Nanobody designs against a Deefgea BTB domain-containing protein

A tyrosine stands out at this site on the BTB domain-containing protein from Deefgea, lying on a strand among small, hydrophobic and charged residues. The binder is a nanobody of 119 residues, and numbering runs sequentially along each chain rather than by an antibody scheme. All structures here are predicted, and every verdict on binding is computed from them rather than measured.

Target: MAEIKLKRTTWRGAILLEGTEPLMVKVSQASENQLELTSPNALPLDVVMRFYLDVLDASRKNHEYIPMKVKVAESVLVASAHVFRSKLKITQIDEKPLAMLKTALDALN

Starting nanobody: EVQLVESGGGLVQPGGSLRLSCAASGRIFNIFAFGWFRQAPGQEREFVALIIVANGLQDYSDSAKGRFTISRDNAKNTVYLQMNSLKPEDTGVYFCAAFGYGPTPKTYWGQGTQVTVSS

This is the structural model for those sequences.
């Protein structure tokens, strides 16, 4: 049985919500098609949003942001930590950004 | 603090072109992206285009793709929006935005420049 494996990360990112300023989030786990993140506010379910994943470039000195579209599949309040934990599906990512994401994921090992 | 000043708006006929400018000043070293947003009266502010500082990647709304081009002059800290094939539905106030990152992320907005597409 094949299993999609999320990798632990310390990455951050920005969610662009329509009509509002971007929401900065922490990315706890990621794969080529999923993100798990925490945020100070609840995220709307089933809404396609723009997301910019903050990763380091090949030199490991400069930040790069990987653009993609995402949709929140699940969002729950973690009351003890006063944050929301959300699972997101990557619904659209262009070829060059995807190659950057794969490279960043490989670097986690 | 970051200050953003838009210019280049005006009245243009359908099918015409305008180039908007956004001059950025202040503490801009923590900005991950610059963007353009627009707002028609009675509507929510909507995304138009964004350029990522670190790698120059561009992102556009569906309505802007193929007609608008965002660019940046790093030496002058100025962001541009070239708008071609303008339509009446492009009418609105265009805002420049700068998206900061760090422990206390913040978005900076300009005061806006009016674009009116009308015969």
């Amino acid at each position: 049985m094949a299993e999609i494996k999320l990798k632990r990360t310390t990455w951050r990112g920005a969610i662009l919500l329509e009509g509002t300023e971007p929401l900065m989030v922490k990315v706890s786990q990621a794969s080529e098609n999923q993100l798990e993140l925490t945020s100070p506010n609840a995220l709307p379910l089933d809404v396609v949003m723009r997301f910019y994943l903050d990763v380091l470039d090949a030199s490991r000195k400069n930040h790069e942001y990987i653009p993609m579209k995402v949709k929140v599949a699940e969002s729950v309040l973690v009351a003890s930590a006063h944050v929301f934990r959300s699972k997101l599906k990557i619904t659209q990512i262009d070829e060059k950004p995807l190659a950057m994401l794969k490279t960043a994921l490989d670097a986690l090992n | 603090e970051v200050q953003l000043v838009e210019s280049g708006g005006g009245l243009v006929q359908p099918g015409g072109s305008l180039r908007l400018s956004c001059a950025a000043s202040g503490r801009i070293f923590n900005i991950f992206a610059f963007g353009w947003f627009r707002q028609a009266p009675g509507q929510e502010r909507e995304f138009v285009a964004l350029i990522i500082v670190a790698n120059g990647l561009q992102d556009y709304s569906d309505s802007a793709k193929g007609r608008f081009t965002i660019s940046r002059d790093n030496a002058k800290n100025t962001v541009y929006l070239q708008m071609n094939s303008l339509k009446p539905e492009d009418t609105g106030v265009y805002f420049c935005a700068a998206f900061g990152y760090g422990p206390t992320p913040k978005t900076y907005w300009g005061q806006g420049t009016q674009v009116t597409v009308s015969s």

In the starting model, binder Phe32, Leu50 and Ile52 gather around that tyrosine, target Tyr52. Binder Asp59 hydrogen-bonds to it and forms a salt bridge with target Arg50. Each design below is made from, and compared with, the working design, meaning the best so far. All mutations are in the binder.

1. With p.Tyr101Phe in CDR3, the design ranks about level with the start. Tyr101 only grazes target Met24 and Tyr65, whereas phenylalanine, lacking the hydroxyl, packs against both and against target Arg12, Gly13, Ala14 and Asp54. The broader contact brings no clear predicted gain, and Tyr101 stays.

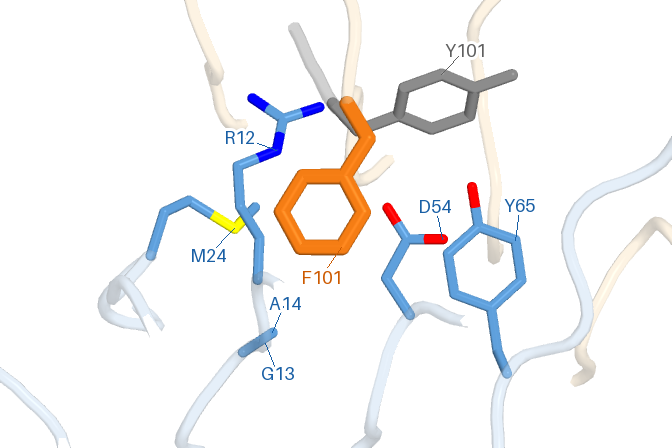
The p.Tyr101Phe site, with the old side chain in gray, the new one in orange and target residues, including Arg12, Met24 and Tyr65, in blue. Here and below, any dashes link polar atoms that lie close in one sampled model; only those that persist from model to model count as bonds in the text.

2. The CDR2 mutation p.Leu57Tyr is predicted to be harmless but no help. Leucine rests on target Pro67 and Lys96, while tyrosine keeps only Pro67, and a backbone hydrogen bond between binder Arg45 and target Gly19 disappears. The position seems to have room for a ring without rewarding it, and leucine is retained.

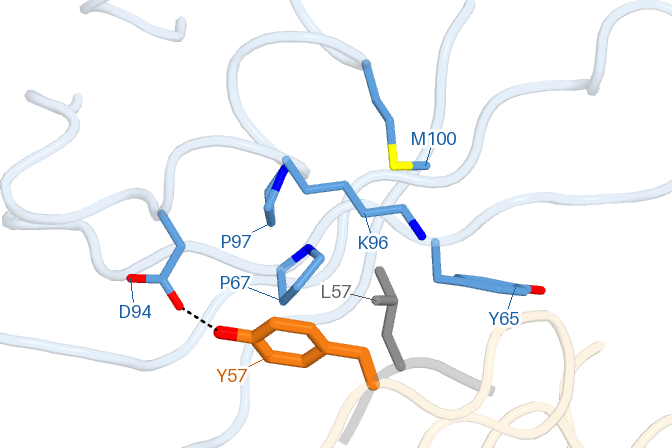
The p.Leu57Tyr site beside target Pro67, Lys96 and Met100.

3. Also in CDR2, p.Ala54Phe ranks lower. Alanine sits at the fringe of target His63 and Glu64, and with phenylalanine the complex cannot be placed reliably. The ring may be too bulky, though there is no dependable structure to confirm this. The mutation is dropped.

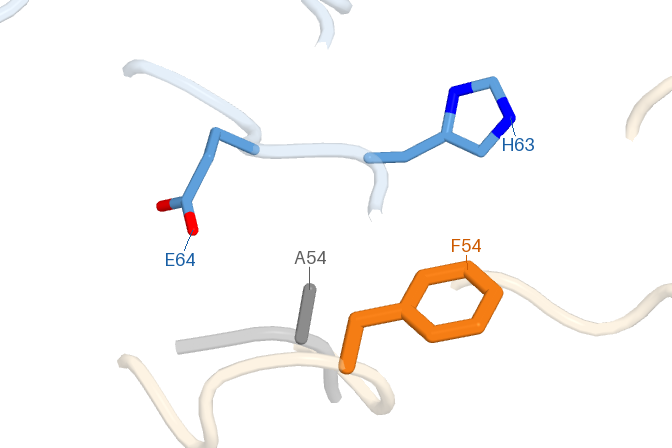
The p.Ala54Phe site with target His63 and Glu64.

4. Predicted binding is essentially unchanged by p.Tyr101Arg in CDR3. Arginine lies against target His63 and Tyr65, in place of tyrosine's faint contact with Met24 and Tyr65. A long, charged side chain does no better here than the original ring, so the start remains the working design.

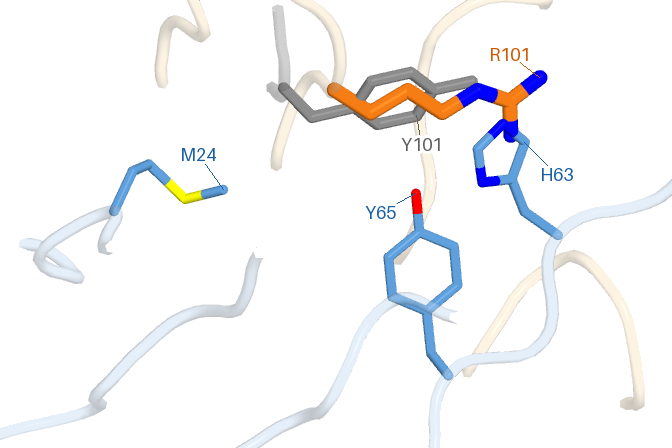
The p.Tyr101Arg site with target Met24, His63 and Tyr65.

5. The design carrying p.Leu50Phe in CDR2 ranks far lower. Leucine packs against target Tyr52, while phenylalanine yields no trustworthy binding arrangement. Both are hydrophobic, so shape is the likely problem: a rigid ring may not fit where the branched chain does. Leu50 stays.

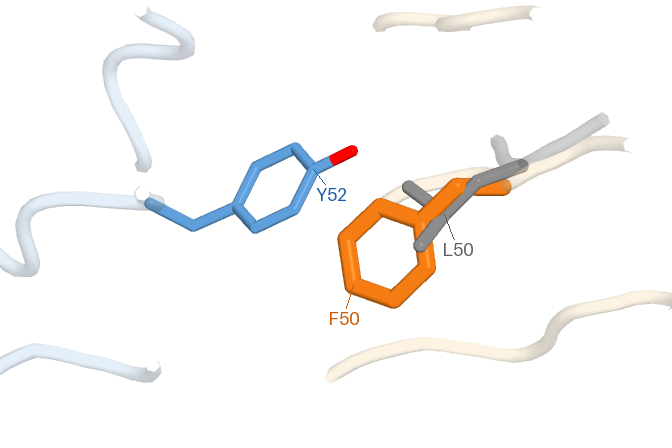
The p.Leu50Phe site next to target Tyr52.

6. Together, p.Asn55Ser in CDR2 and p.Tyr101Met in CDR3 are predicted to improve binding. Asn55 hydrogen-bonds to the backbone of target Tyr65, a bond that serine gives up, merely brushing Glu64. Met101 replaces tyrosine's glancing contact with packing across target Arg12, Gly13, Ala14, Met24 and Tyr65, and its backbone hydrogen-bonds to Arg12. A flexible, nonpolar chain plausibly suits this uneven patch, but phenylalanine covers similar ground without benefit, and neither mutation is tested alone. The pair enters the working design.

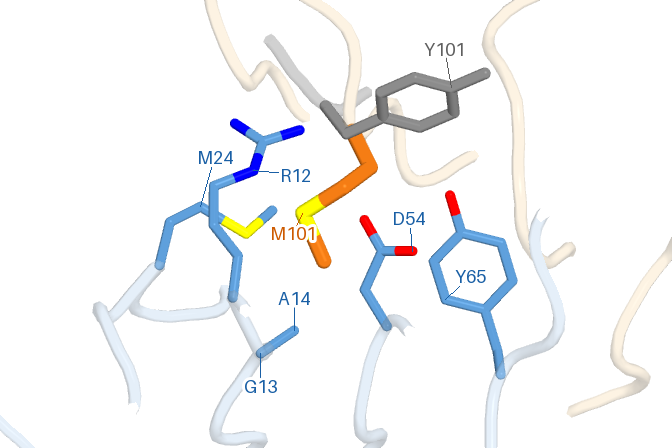
The p.Tyr101Met site with target Arg12, Gly13, Ala14, Met24 and Tyr65.

7. Combining p.Asn30Ser in CDR1 with p.Leu57Ile in CDR2 leaves the ranking about where it was. Position 30 has no lasting hold on the target with either residue. Ile57 touches target Pro67 and Lys96, where leucine in the working design reaches only Pro67. Binder Thr107 gains a hydrogen bond to target Glu21 but leaves Pro22, and binder Phe32 leaves target Ala14. These changes may offset one another, and neither mutation is kept.

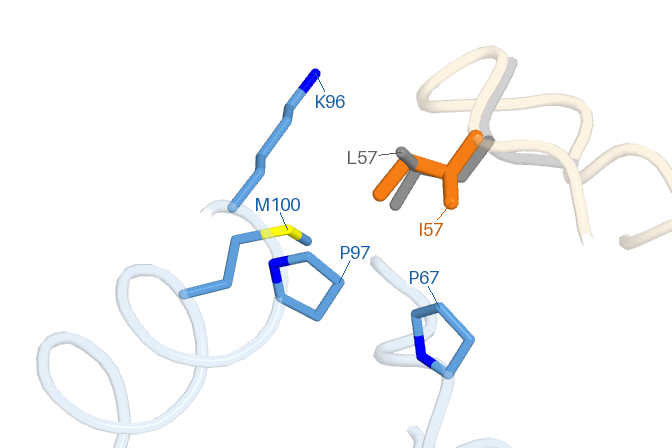
The p.Leu57Ile site with target Pro67, Lys96 and Met100.

8. In CDR3, p.Lys106His is predicted to be neutral. Neither side chain engages the target consistently, which probably explains why shortening it and removing most of its charge matters little. The working design keeps lysine.

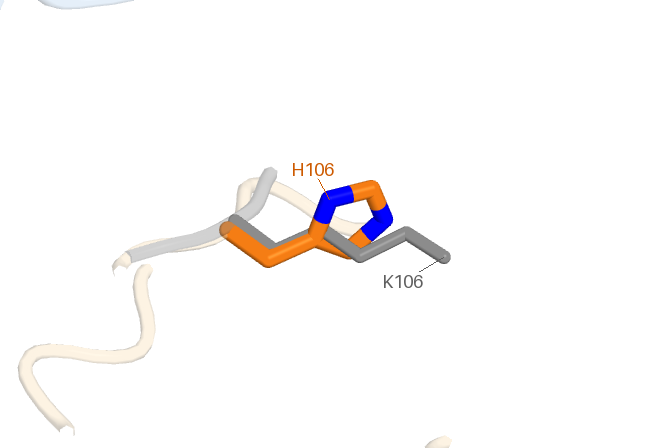
The p.Lys106His site, with no target residue near enough to be drawn.

9. Next door in CDR3, p.Pro105Ala ranks higher. Proline packs on target Met24, yet alanine has no stable contact in this model. Binder Pro103 now meets target Arg12, while binder Met101 loses its packing and hydrogen bond there, and binder Ile52 leaves target Pro67. The contacts do not explain the gain; releasing proline's backbone constraint may let the loop settle better. Ala105 is carried forward.

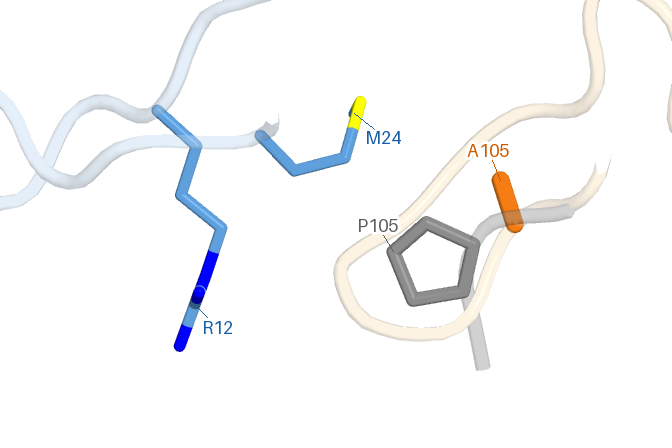
The p.Pro105Ala site with target Arg12 and Met24.

10. The ranking hardly moves with p.Gln58Thr in CDR2. Although its neighbours Leu57 and Asp59 both reach the target, position 58 makes no persistent contact before or after. One polar residue seems as acceptable as the other, and glutamine remains.

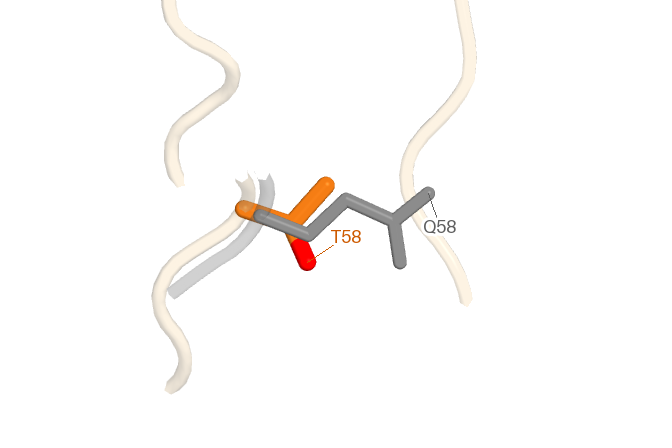
The p.Gln58Thr site, with no target residue close enough to show.

11. The CDR3 mutation p.Thr107Ala is predicted to be helpful. Threonine lies against target Glu21, while alanine packs on Pro22, a good nonpolar match for its methyl group. Binder framework residues Phe37 and Arg45 now meet target Thr20, as binder Phe37 and Phe47 leave target Leu16. Binder Met101 also regains target Arg12 from binder Pro103. The smaller side chain may allow the nanobody to seat differently, and it joins the working design.

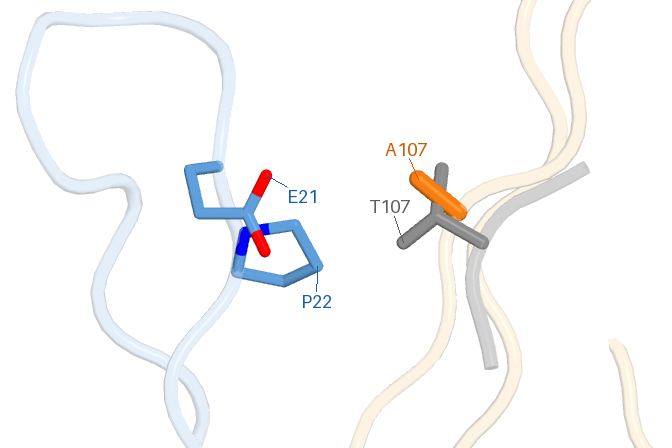
The p.Thr107Ala site with target Glu21 and Pro22.

12. In CDR1, p.Ile28Thr is predicted to impair binding. Neither residue holds a contact with the target, so any effect is presumably indirect, perhaps through loop shape. Binder Phe37, Arg45 and Trp109 lose target Thr20, while binder Phe37 and Phe47 return to target Leu16 and the backbone of binder Ala107 hydrogen-bonds to target Glu21. Isoleucine is kept.

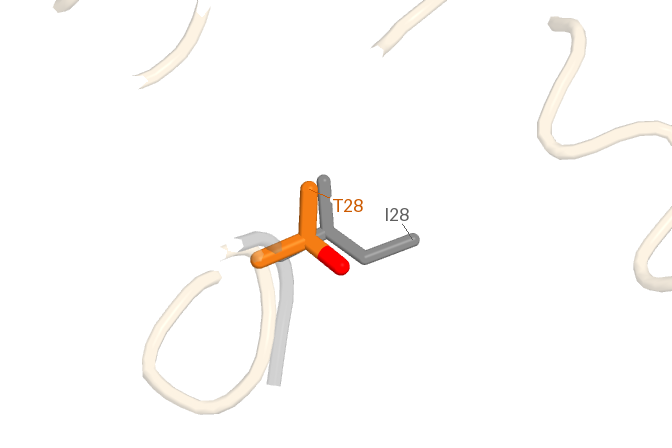
The p.Ile28Thr site, with no target residue within drawing range.

13. Introducing p.Gly102Thr into CDR3 sends the design far down the ranking. The glycine backbone hydrogen-bonds to target Arg12, whereas threonine loses that bond and only skims Met24. The nanobody shifts: binder Leu57 and Asp59 pack on target Tyr52 as binder Phe32 leaves it, and binder Phe37 and Arg45 come off target Thr20. A branched side chain probably disfavors the loop shape that glycine permits. Gly102 stays.

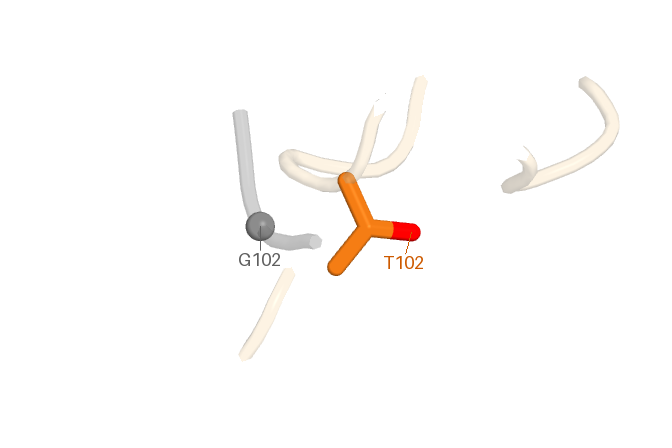
The p.Gly102Thr site, with no target residue close enough to appear.

14. The adjacent CDR3 mutation, p.Pro103Gly, is predicted to be very harmful. Proline is only lightly in touch with target Arg12 and Met24, and glycine with Arg12 alone. Binder Phe32 loses target Ala14, and binder Phe37 and Arg45 lose target Thr20. With so little direct contact at stake, proline's likely role is to brace the loop, and it is retained.

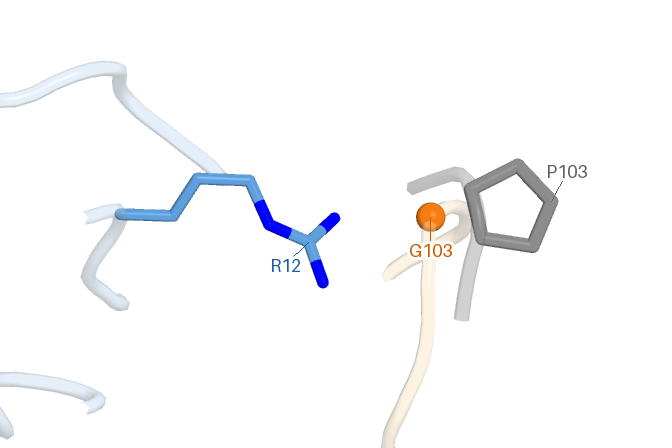
The p.Pro103Gly site near target Arg12.

15. With p.Met101Arg in CDR3, the design ranks lower. Arginine keeps target Tyr65 and packs and hydrogen-bonds with His63, but abandons methionine's contacts with Arg12, Gly13, Ala14 and Met24. The bond from binder Gly102 to target Arg12 also goes, as does the packing of binder Phe37 and Arg45 on target Thr20. Arginine matches tyrosine in design 4, where there is little packing to lose; here its new polar contact apparently cannot replace what methionine provides. Met101 stays.

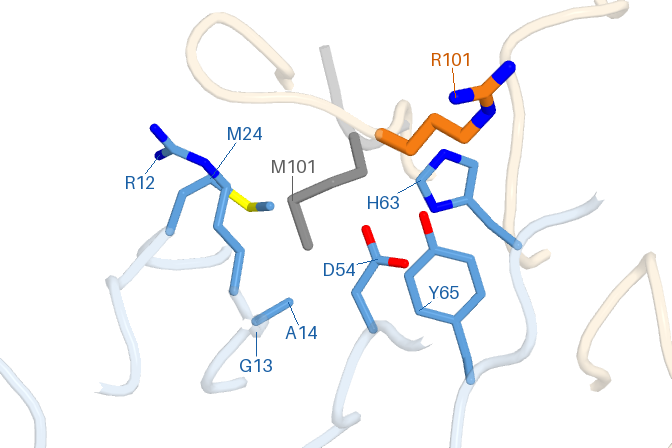
The p.Met101Arg site with target Arg12, Ala14, Met24, His63 and Tyr65.

16. A large drop in predicted binding follows p.Phe99His in CDR3. Both rings pack on target Leu16 and Pro22, but histidine is smaller and more polar, probably a poorer partner for these hydrophobic residues. The binder moves, with its Phe32 leaving target Tyr52 as its Leu57 and Asp59 close in, and its Phe37 and Arg45 leaving target Thr20. Phenylalanine is kept.

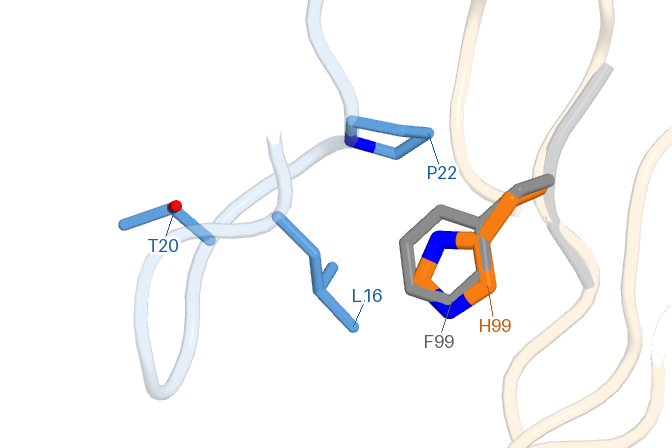
The p.Phe99His site with target Leu16, Thr20 and Pro22, the old binder laid onto the new pose.

17. In CDR1, p.Phe32Leu ranks lower. Phenylalanine spans target Ala14, Tyr52 and Tyr65, whereas leucine keeps Tyr65 and turns to Asp54 and His63. In the displaced complex, binder Ile52 also loses target Tyr52, and binder Phe37 and Arg45 lose target Thr20. New contacts, such as binder Ala33 on target Tyr65, do not compensate. The aromatic ring appears better suited to bridging the tyrosines, and Phe32 remains.

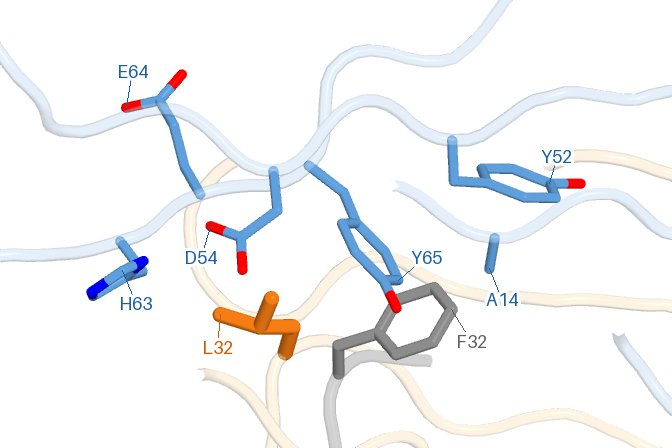
The p.Phe32Leu site with target Ala14, Tyr52, Asp54, His63 and Tyr65.

The best design overall is design 11, carrying p.Asn55Ser, p.Tyr101Met, p.Pro105Ala and p.Thr107Ala. It ranks far higher than the start, and its interface is predicted with confidence.

Final nanobody: EVQLVESGGGLVQPGGSLRLSCAASGRIFNIFAFGWFRQAPGQEREFVALIIVASGLQDYSDSAKGRFTISRDNAKNTVYLQMNSLKPEDTGVYFCAAFGMGPTAKAYWGQGTQVTVSS

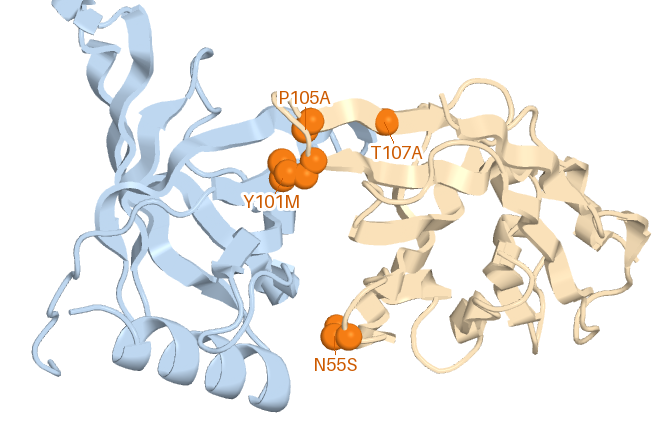
The final complex, with the target in pale blue, the binder in pale orange and the side chains that differ from the start as orange spheres.

Against this target, the predictions favor well-fitted hydrophobic packing on the strands. Target Tyr52 and Tyr65 suit an aromatic ring at binder position 32, supported by aliphatic Leu50 and Ile52. Target Leu16 and Pro22 suit a nonpolar ring at binder position 99, and the patch from target Arg12 to Ala14, with Met24, favors methionine over arginine at binder position 101. Binder Asp59 and the backbone of binder Tyr60 anchor target Arg50, and binder Phe37, Arg45 and Trp109 cover target Thr20, although none of these is tested by mutation.

In CDR3, the predictions favor keeping Gly102 and Pro103, with small alanines at 105 and 107, which lie against target Pro22 in the final model. Binder positions 30, 57, 58 and 106 tolerate the substitutions tried. The changes to avoid are bulky rings at binder positions 50 and 54, a polar ring at 99, loss of the ring at 32, and threonine at 28, even though that position makes no steady contact with the target.